Side-chain replacements in a minibinder against a Thermoproteaceae nucleotidyltransferase family protein

The target is a nucleotidyltransferase family protein from Thermoproteaceae.

Target sequence: MRRYYQLDEARELEAFREIASTMPQIVEALEAKLPGDPCIDDVGRLREVFERHGVVYAVVFGSVAKKGCGRDLDLAVKFTRPVGLWDLAGFAADVAEALGLDYGQVDVVDIDTAPPGVLLSILEGVPVYNEERAREDLARRYIELLDVGEAWHAAQQRLARRRGRA

Starting binder sequence: MKKKSMSEREAFRLEAFLHIISKRAEKSGDKPKIDPKKVRAVIQKARKEKKSPKEALKEVYDALKEDGALPPELEELFEELLEEL

Structure prediction before any mutation:
């Protein structure tokens, strides 16, 4: 896996490309080291990353799931045990490294802490690791989300009735 | 006390952490203006000065506070990571 450039120097990289227009071998080397668009077909390379980090299942969602490739990889994972944000950042870094992406191109979501709106997006995604487990667990979580929403609405309606409203 | 300077991989992991924080801030509706170029500049300066990941994180934290970009829940996450590092 190639190392990423530190992209806070994007203007310097553009200057390199202008200079390298007269030296094609330098342009070719720079392009080989630049982040590319993530594609769904590349995610198969993440198996060892998933195993190393204790991933139960993984789902690609967002534009890569819909179009096959995109600017950013949206990746939702279920871990075998709770993880903190530093552990999640380490996972994201390993994903980016394995796929030759910049850190800004990888958006990881821990399914156990995902907001409801994000969970709905994940349900429209493509399972890419342990698909059978993903389908079972996500279906259960969706049903639980609906039950919580119904209880919340019922409670709000009950408070409105207490104020004497019909 | 032996201070360990931040490696290139540790800087990358720290940048990934800050990207995660930025995305969570956007979803919460607070929408802090975390400029990734500013964050990277602070981290790279800290690396040139041979600072630890903890010291680099603290400098990013201070810079983001100066910009008024940190809701209270993000401050708690930064403080938690600073204690862990």
């Amino acid at each position: 896996m190639r190392r990423y450039y530190q992209l806070d120097e994007a203007r310097e990289l553009e200057a390199f490309r202008e200079i390298a227009s007269t030296m094609p071998q330098i342009v070719e080397a720079l392009e080989a080291k630049l982040p590319g668009d993530p594609c769904i077909d590349d995610v198969g390379r993440l198996r060892e990353v998933f195993e190393r980090h204790g991933v139960v299942y993984a789902v690609v969602f967002g534009s890569v799931a819909k179009k096959g490739c995109g600017r950013d990889l949206d990746l939702a994972v279920k871990f075998t045990r709770p993880v903190g944000l530093w552990d999640l950042a380490g996972f994201a870094a390993d994903v980016a490294e394995a796929l030759g992406l910049d850190y800004g191109q990888v958006d990881v979501v821990d399914i156990d802490t995902a907001p409801p709106g994000v969970l709905l997006s994940i349900l429209e995604g493509v399972p890419v690791y342990n698909e059978e487990r993903a389908r079972e667990d996500l279906a259960r979580r969706y049903i639980e989300l609906l039950d919580v929403g119904e209880a919340w609405h019922a409670a709000q309606q009950r408070l409105a009735r207490r104020r004497g409203r019909a | 006390m032996k201070k360990k300077s931040m490696s290139e991989r540790e800087a990358f992991r720290l940048e990934a952490f800050l990207h995660i924080i930025s995305k969570r801030a956007e979803k919460s509706g607070d929408k802090p203006k975390i400029d990734p170029k500013k964050v990277r500049a602070v981290i790279q300066k800290a690396r040139k000065e041979k600072k630890s990941p903890k010291e680099a994180l603290k400098e990013v934290y201070d810079a983001l506070k100066e910009d008024g970009a940190l809701p209270p829940e993000l401050e708690e996450l930064f403080e938690e990571l600073l204690e862990e590092l």

All structures and binding outcomes described here are computed by a prediction model, not measured.

Design 1 makes the replacements H19Y and R40H in the starting binder. H19 lies against target Y103 and G104 and hydrogen-bonds to D107, while R40 forms a salt bridge with target D102 and packs on and hydrogen-bonds to Y103. The pair is strongly disfavored by the calculation. No reliable pose emerges, so the cause is uncertain, although tyrosine may be too large for the histidine site.

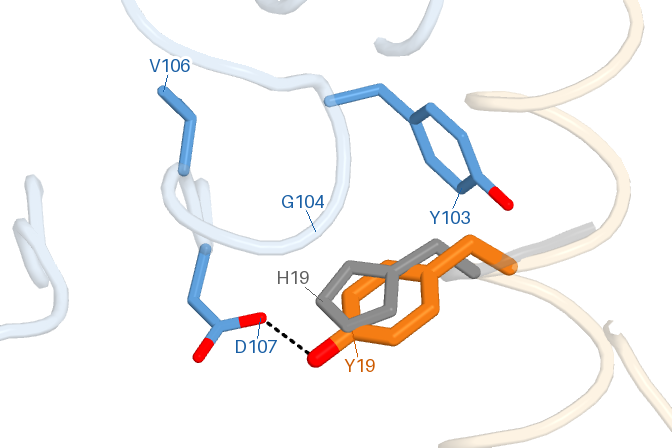
H19Y near target Y103, G104 and D107, with the old side chain gray, the new one orange and target residues blue. In every panel, a dashed line is a polar contact in that particular model; the description keeps to bonds found in a majority of the models.

Design 2 returns to the starting binder with R40Y and L85Y. R40 engages target D102 and Y103, and the binder's terminal L85 rests on target W86. The change is predicted to be strongly deleterious, and the binder cannot be placed with confidence. A ring may be a poor substitute for the flexible, charged chain at position 40, though neither replacement is tested alone.

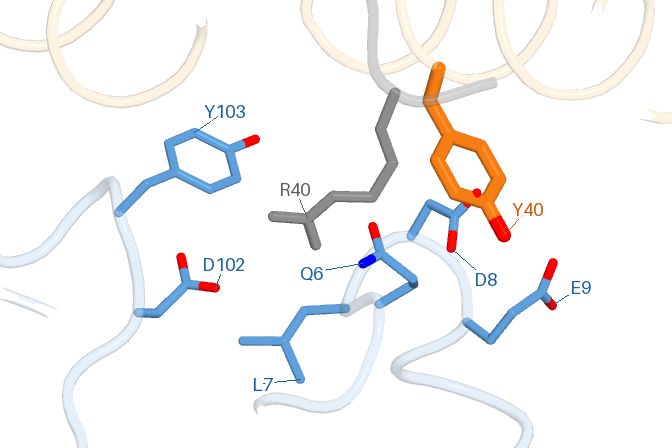
R40Y, overlaid on the earlier pose, near target D102 and Y103.

Design 3 combines R13K and L85Q. On the first helix, R13 hydrogen-bonds to the backbone of target W86 and packs against W86, A89 and G90; binder L85 also touches W86. The result is computed to be highly unfavorable, with no dependable pose. Lysine retains the charge but lacks the flat guanidinium group, and glutamine is more polar than leucine, so either could weaken the contact around W86.

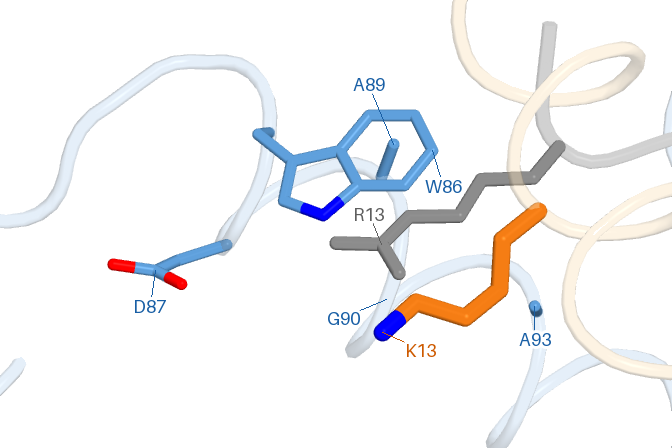
R13K near target W86, D87, A89 and G90.

Design 4 introduces E8Q and R9F. E8 has no stable target contact, whereas R9 forms salt bridges with target D94 and E97. The calculation disfavors this design and leaves its placement uncertain. Phenylalanine cannot pair with these acidic residues, which is a plausible explanation.

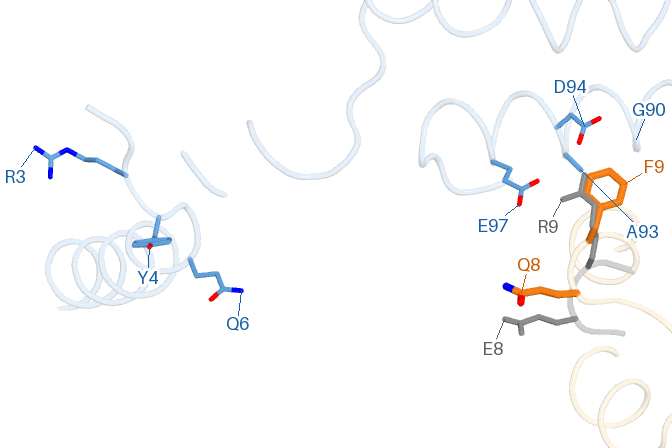
R9F and E8Q near target R3, Y4, D94 and E97.

Design 5 carries E8F and L77F. E8 makes no lasting contact, and L77, on the fourth helix, packs against target L85. The pair is predicted to be deleterious. Without a trustworthy pose, there are no contacts to explain the result.

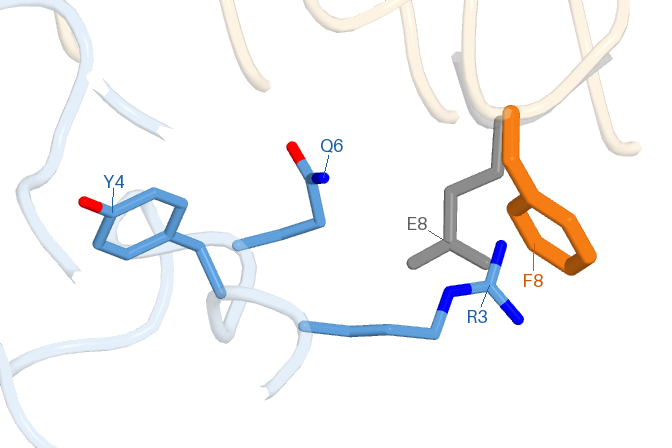
E8F, overlaid on the earlier pose, near target R3, Y4 and Q6.

Design 6 pairs F17L with L85Y. F17 covers target L85 and W86, and binder L85 touches the same tryptophan. This combination is computed to be unfavorable and yields no convincing pose. A smaller residue at position 17 may cover the hydrophobic patch less well, but the tyrosine could equally be responsible.

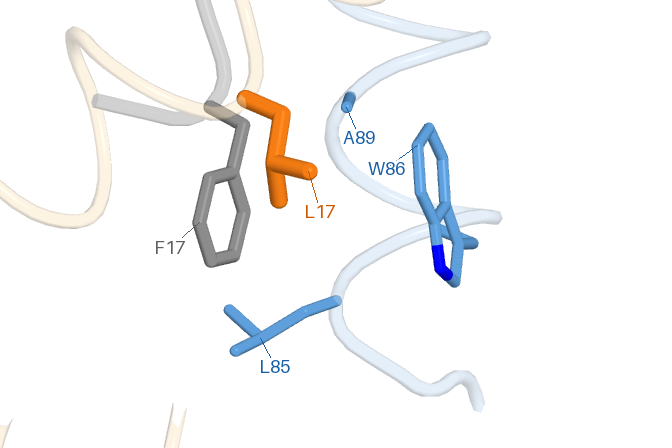
F17L near target L85, W86 and A89.

Design 7 contains E8V and E15Q. E8 has no consistent partner, and E15 lies against target Y103. The replacements are predicted to be neutral, so the starting binder remains the current lead. V8 likewise finds no partner and Q15 still packs on Y103, suggesting that neither negative charge is essential.

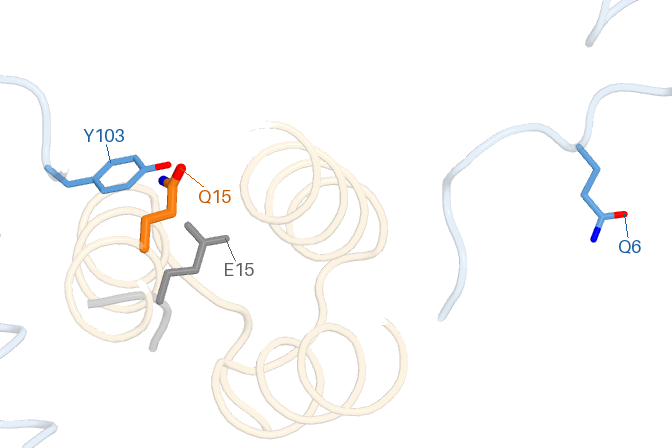
E15Q near target Q6 and Y103.

Design 8 makes I20L and K27R. I20 sits against target L88, A89 and V108, and K27 against target V118. The design is favored by the calculation and becomes the current lead. L20 keeps the same partners, while R27 only grazes V118. Leucine may fit the hydrophobic site better, but the contacts offer no clear explanation.

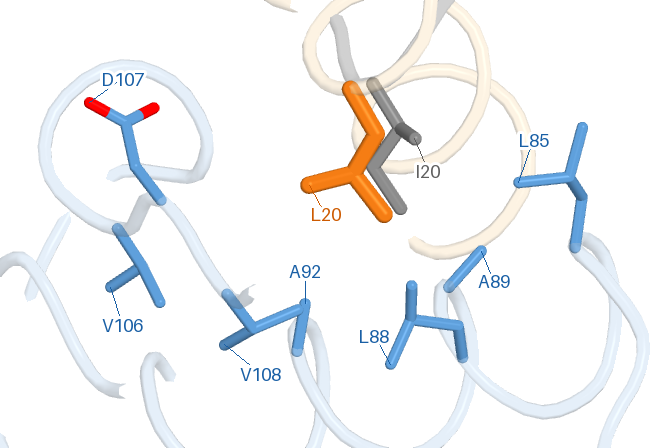
I20L near target L88, A89, A92 and V108.

Design 9 adds E15M and K23R to the current lead. E15 packs against target Y103, and K23 against target D107. The pair is predicted to be strongly beneficial and is carried forward. M15 stays on Y103, and R23 forms a salt bridge with D107. That aspartate also gains a salt bridge from binder R27 and packing from L20, while losing its hydrogen bond to H19; binder R40 gains a hydrogen bond to target Y103. The improvement probably reflects better charge pairing at D107, a nonpolar partner for the tyrosine ring, or both.

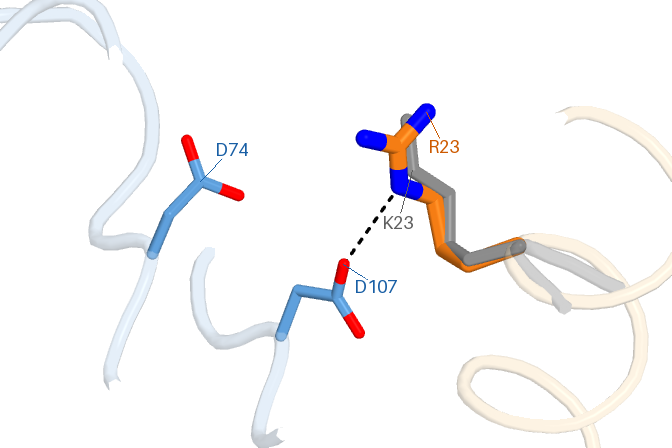
K23R near target D74 and D107, with the old binder overlaid on the new pose.

Design 10 tests A16S and L81H. A16 only brushes target A89, A93 and Y103, and L81 packs on target W86. The outcome is computed to be unfavorable. S16 makes the same marginal contacts, and H81 lies against target L85 instead of W86. Binder L20 and I21 also reach target L85 and F17 reaches A89, but L77 loses its contact. Exchanging leucine for a polar ring beside this hydrophobic patch may be the cost.

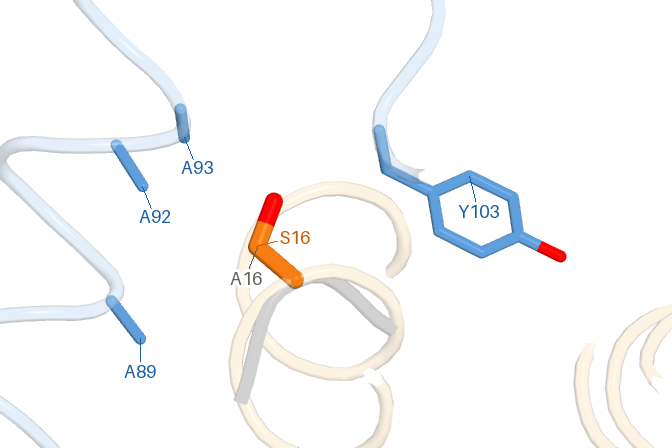
A16S near target A89, A92, A93 and Y103.

Design 11 introduces F12L and E84V. In the current lead, F12 spans target A93, A96, D102 and Y103, while E84 sits close to the like-charged target D87. The calculation disfavors the pair. L12 retains only A93 and Y103, and V84 has no stable partner. Binder A16 gains target A89, but L14 loses W86 and L20 loses D107. The reduced coverage at position 12 seems to outweigh any relief of charge repulsion.

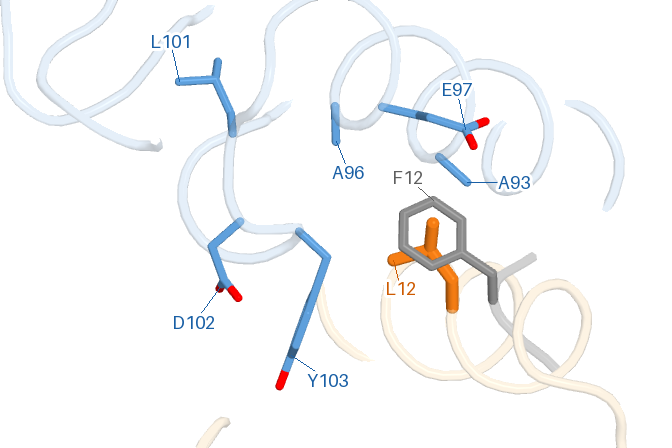
F12L near target A93, A96, D102 and Y103.

Design 12 combines the reversion R23K with L81F. R23 packs on and forms a salt bridge with target D107, and L81 contacts target W86. The design is predicted to be strongly deleterious. K23 scarcely reaches D107, and binder L20 trades D107 for target V108, while F81 remains on W86. Together with design 9, this suggests that arginine's reach and hydrogen-bonding geometry matter at position 23, although the phenylalanine may contribute to the decline.

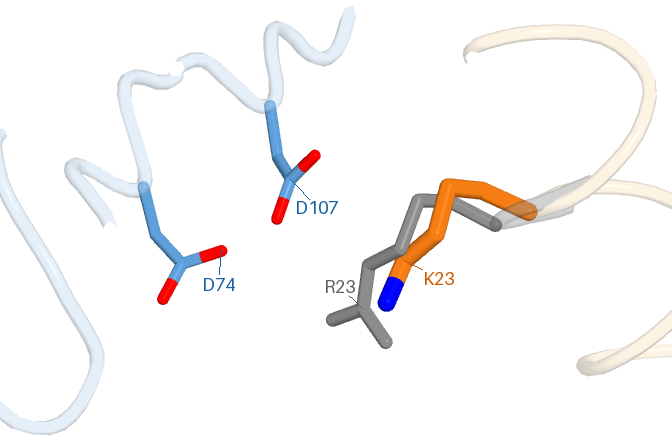
R23K near target D74 and D107.

Design 13 restores two starting residues through M15E and L20I. M15 rests on target Y103, and L20 on target L88, A89 and D107. The reversion is computed to be unfavorable. E15 still packs on Y103 and adds a hydrogen bond to it, while I20 contacts V108 in place of D107. The added bond evidently does not compensate, and methionine, leucine or both appear to suit these surfaces better.

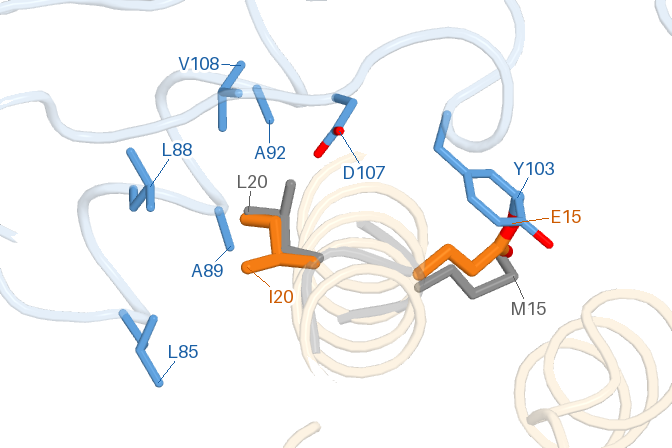
L20I and M15E near target L88, A89, Y103, D107 and V108.

Design 14 carries R13A and L14F. In the current lead, R13 hydrogen-bonds to the target W86 backbone, packs on W86, A89 and G90, and forms a salt bridge with D87; L14 also lies against W86. The pair is strongly disfavored by the calculation, and no reliable pose is found. Alanine can supply neither polar interaction. Together with design 3, this points to a need for arginine, though each design includes another replacement.

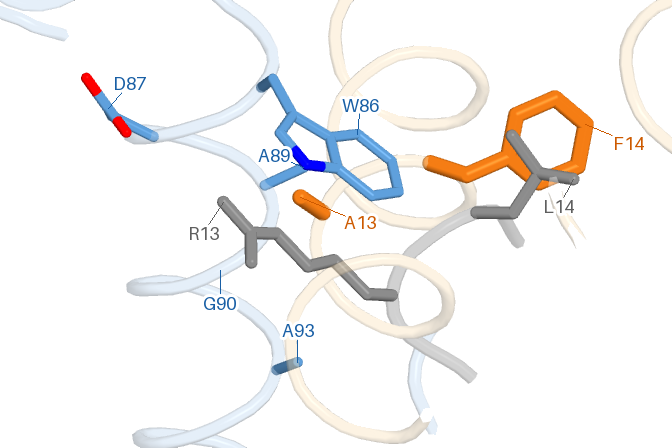
R13A and L14F, overlaid on the earlier pose, near target W86, D87, A89 and G90.

Design 15 makes R40K and P71S. R40 now packs on and hydrogen-bonds to target Y103, and P71, in a loop, has no stable target contact. The change is predicted to be beneficial, and this design becomes the current lead. K40 makes only slight contact with Y103, and S71 has no partner, so the contacts do not account for the gain. Unlike the histidine and tyrosine tried earlier, lysine preserves a flexible, positive side chain, which may be why it is tolerated.

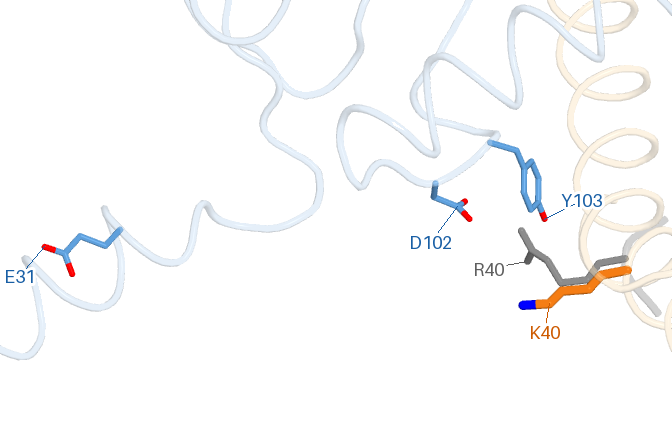
R40K near target E31, D102 and Y103.

Design 16 adds A16T and P53V. A16 lightly touches target A89, A93 and Y103, and P53, on the third helix, has no lasting target contact. The pair is computed to be favorable and is retained. T16 hydrogen-bonds to the backbone of target A89 and packs on A93 and Y103, while V53 reaches target W86. Serine made no such bond in design 10, so threonine's extra methyl group may both fill space and orient the hydroxyl. Either replacement could account for the gain.

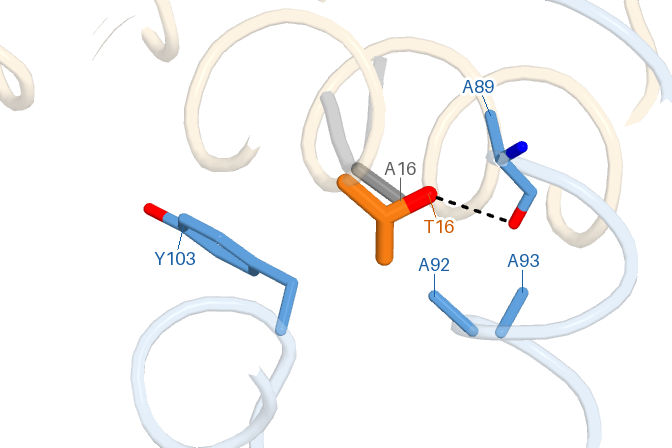
A16T near target A89, A92, A93 and Y103.

Design 16 is the best overall, with a confidently modelled interface and predicted binding much better than that of the starting binder. It carries E15M, A16T, I20L, K23R, K27R, R40K, P53V and P71S.

Final binder sequence: MKKKSMSEREAFRLMTFLHLISRRAERSGDKPKIDPKKVKAVIQKARKEKKSVKEALKEVYDALKEDGALSPELEELFEELLEEL

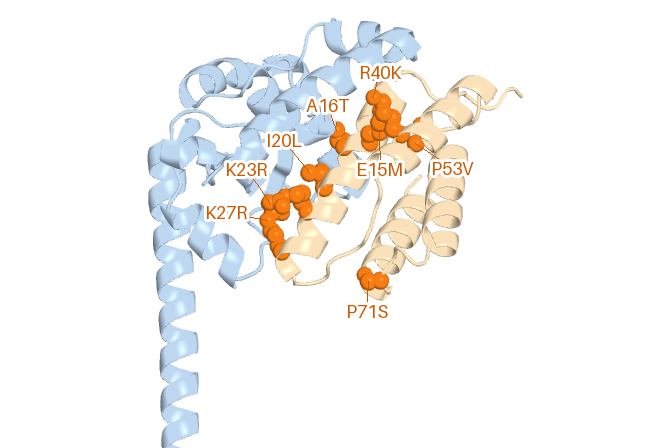
The final complex, with the target pale blue, the binder pale orange and side chains that differ from the start as orange spheres.

The predictions favor a binder whose first helix combines hydrophobic packing with arginines directed at the target's acidic residues: R9 at D94 and E97, R13 at D87 and the W86 backbone, and R23 and R27 at D107. Between them, the favored binder residues are an aromatic F12, a nonpolar M15 and a compact T16 around target Y103, with H19 at G104 and L20 against L88, A92 and V108. Target L85 and W86 are best covered by hydrophobic side chains, supplied by binder L14, F17, V53, L77, L81 and L85.

The calculations argue against lysine at binder positions 13 and 23, loss of the charge at 9, smaller residues at 12 and 17, rings at 40, and polar or aromatic substitutes for the leucines facing target L85 and W86. Because every design changes two residues together, these single-position preferences remain inferences.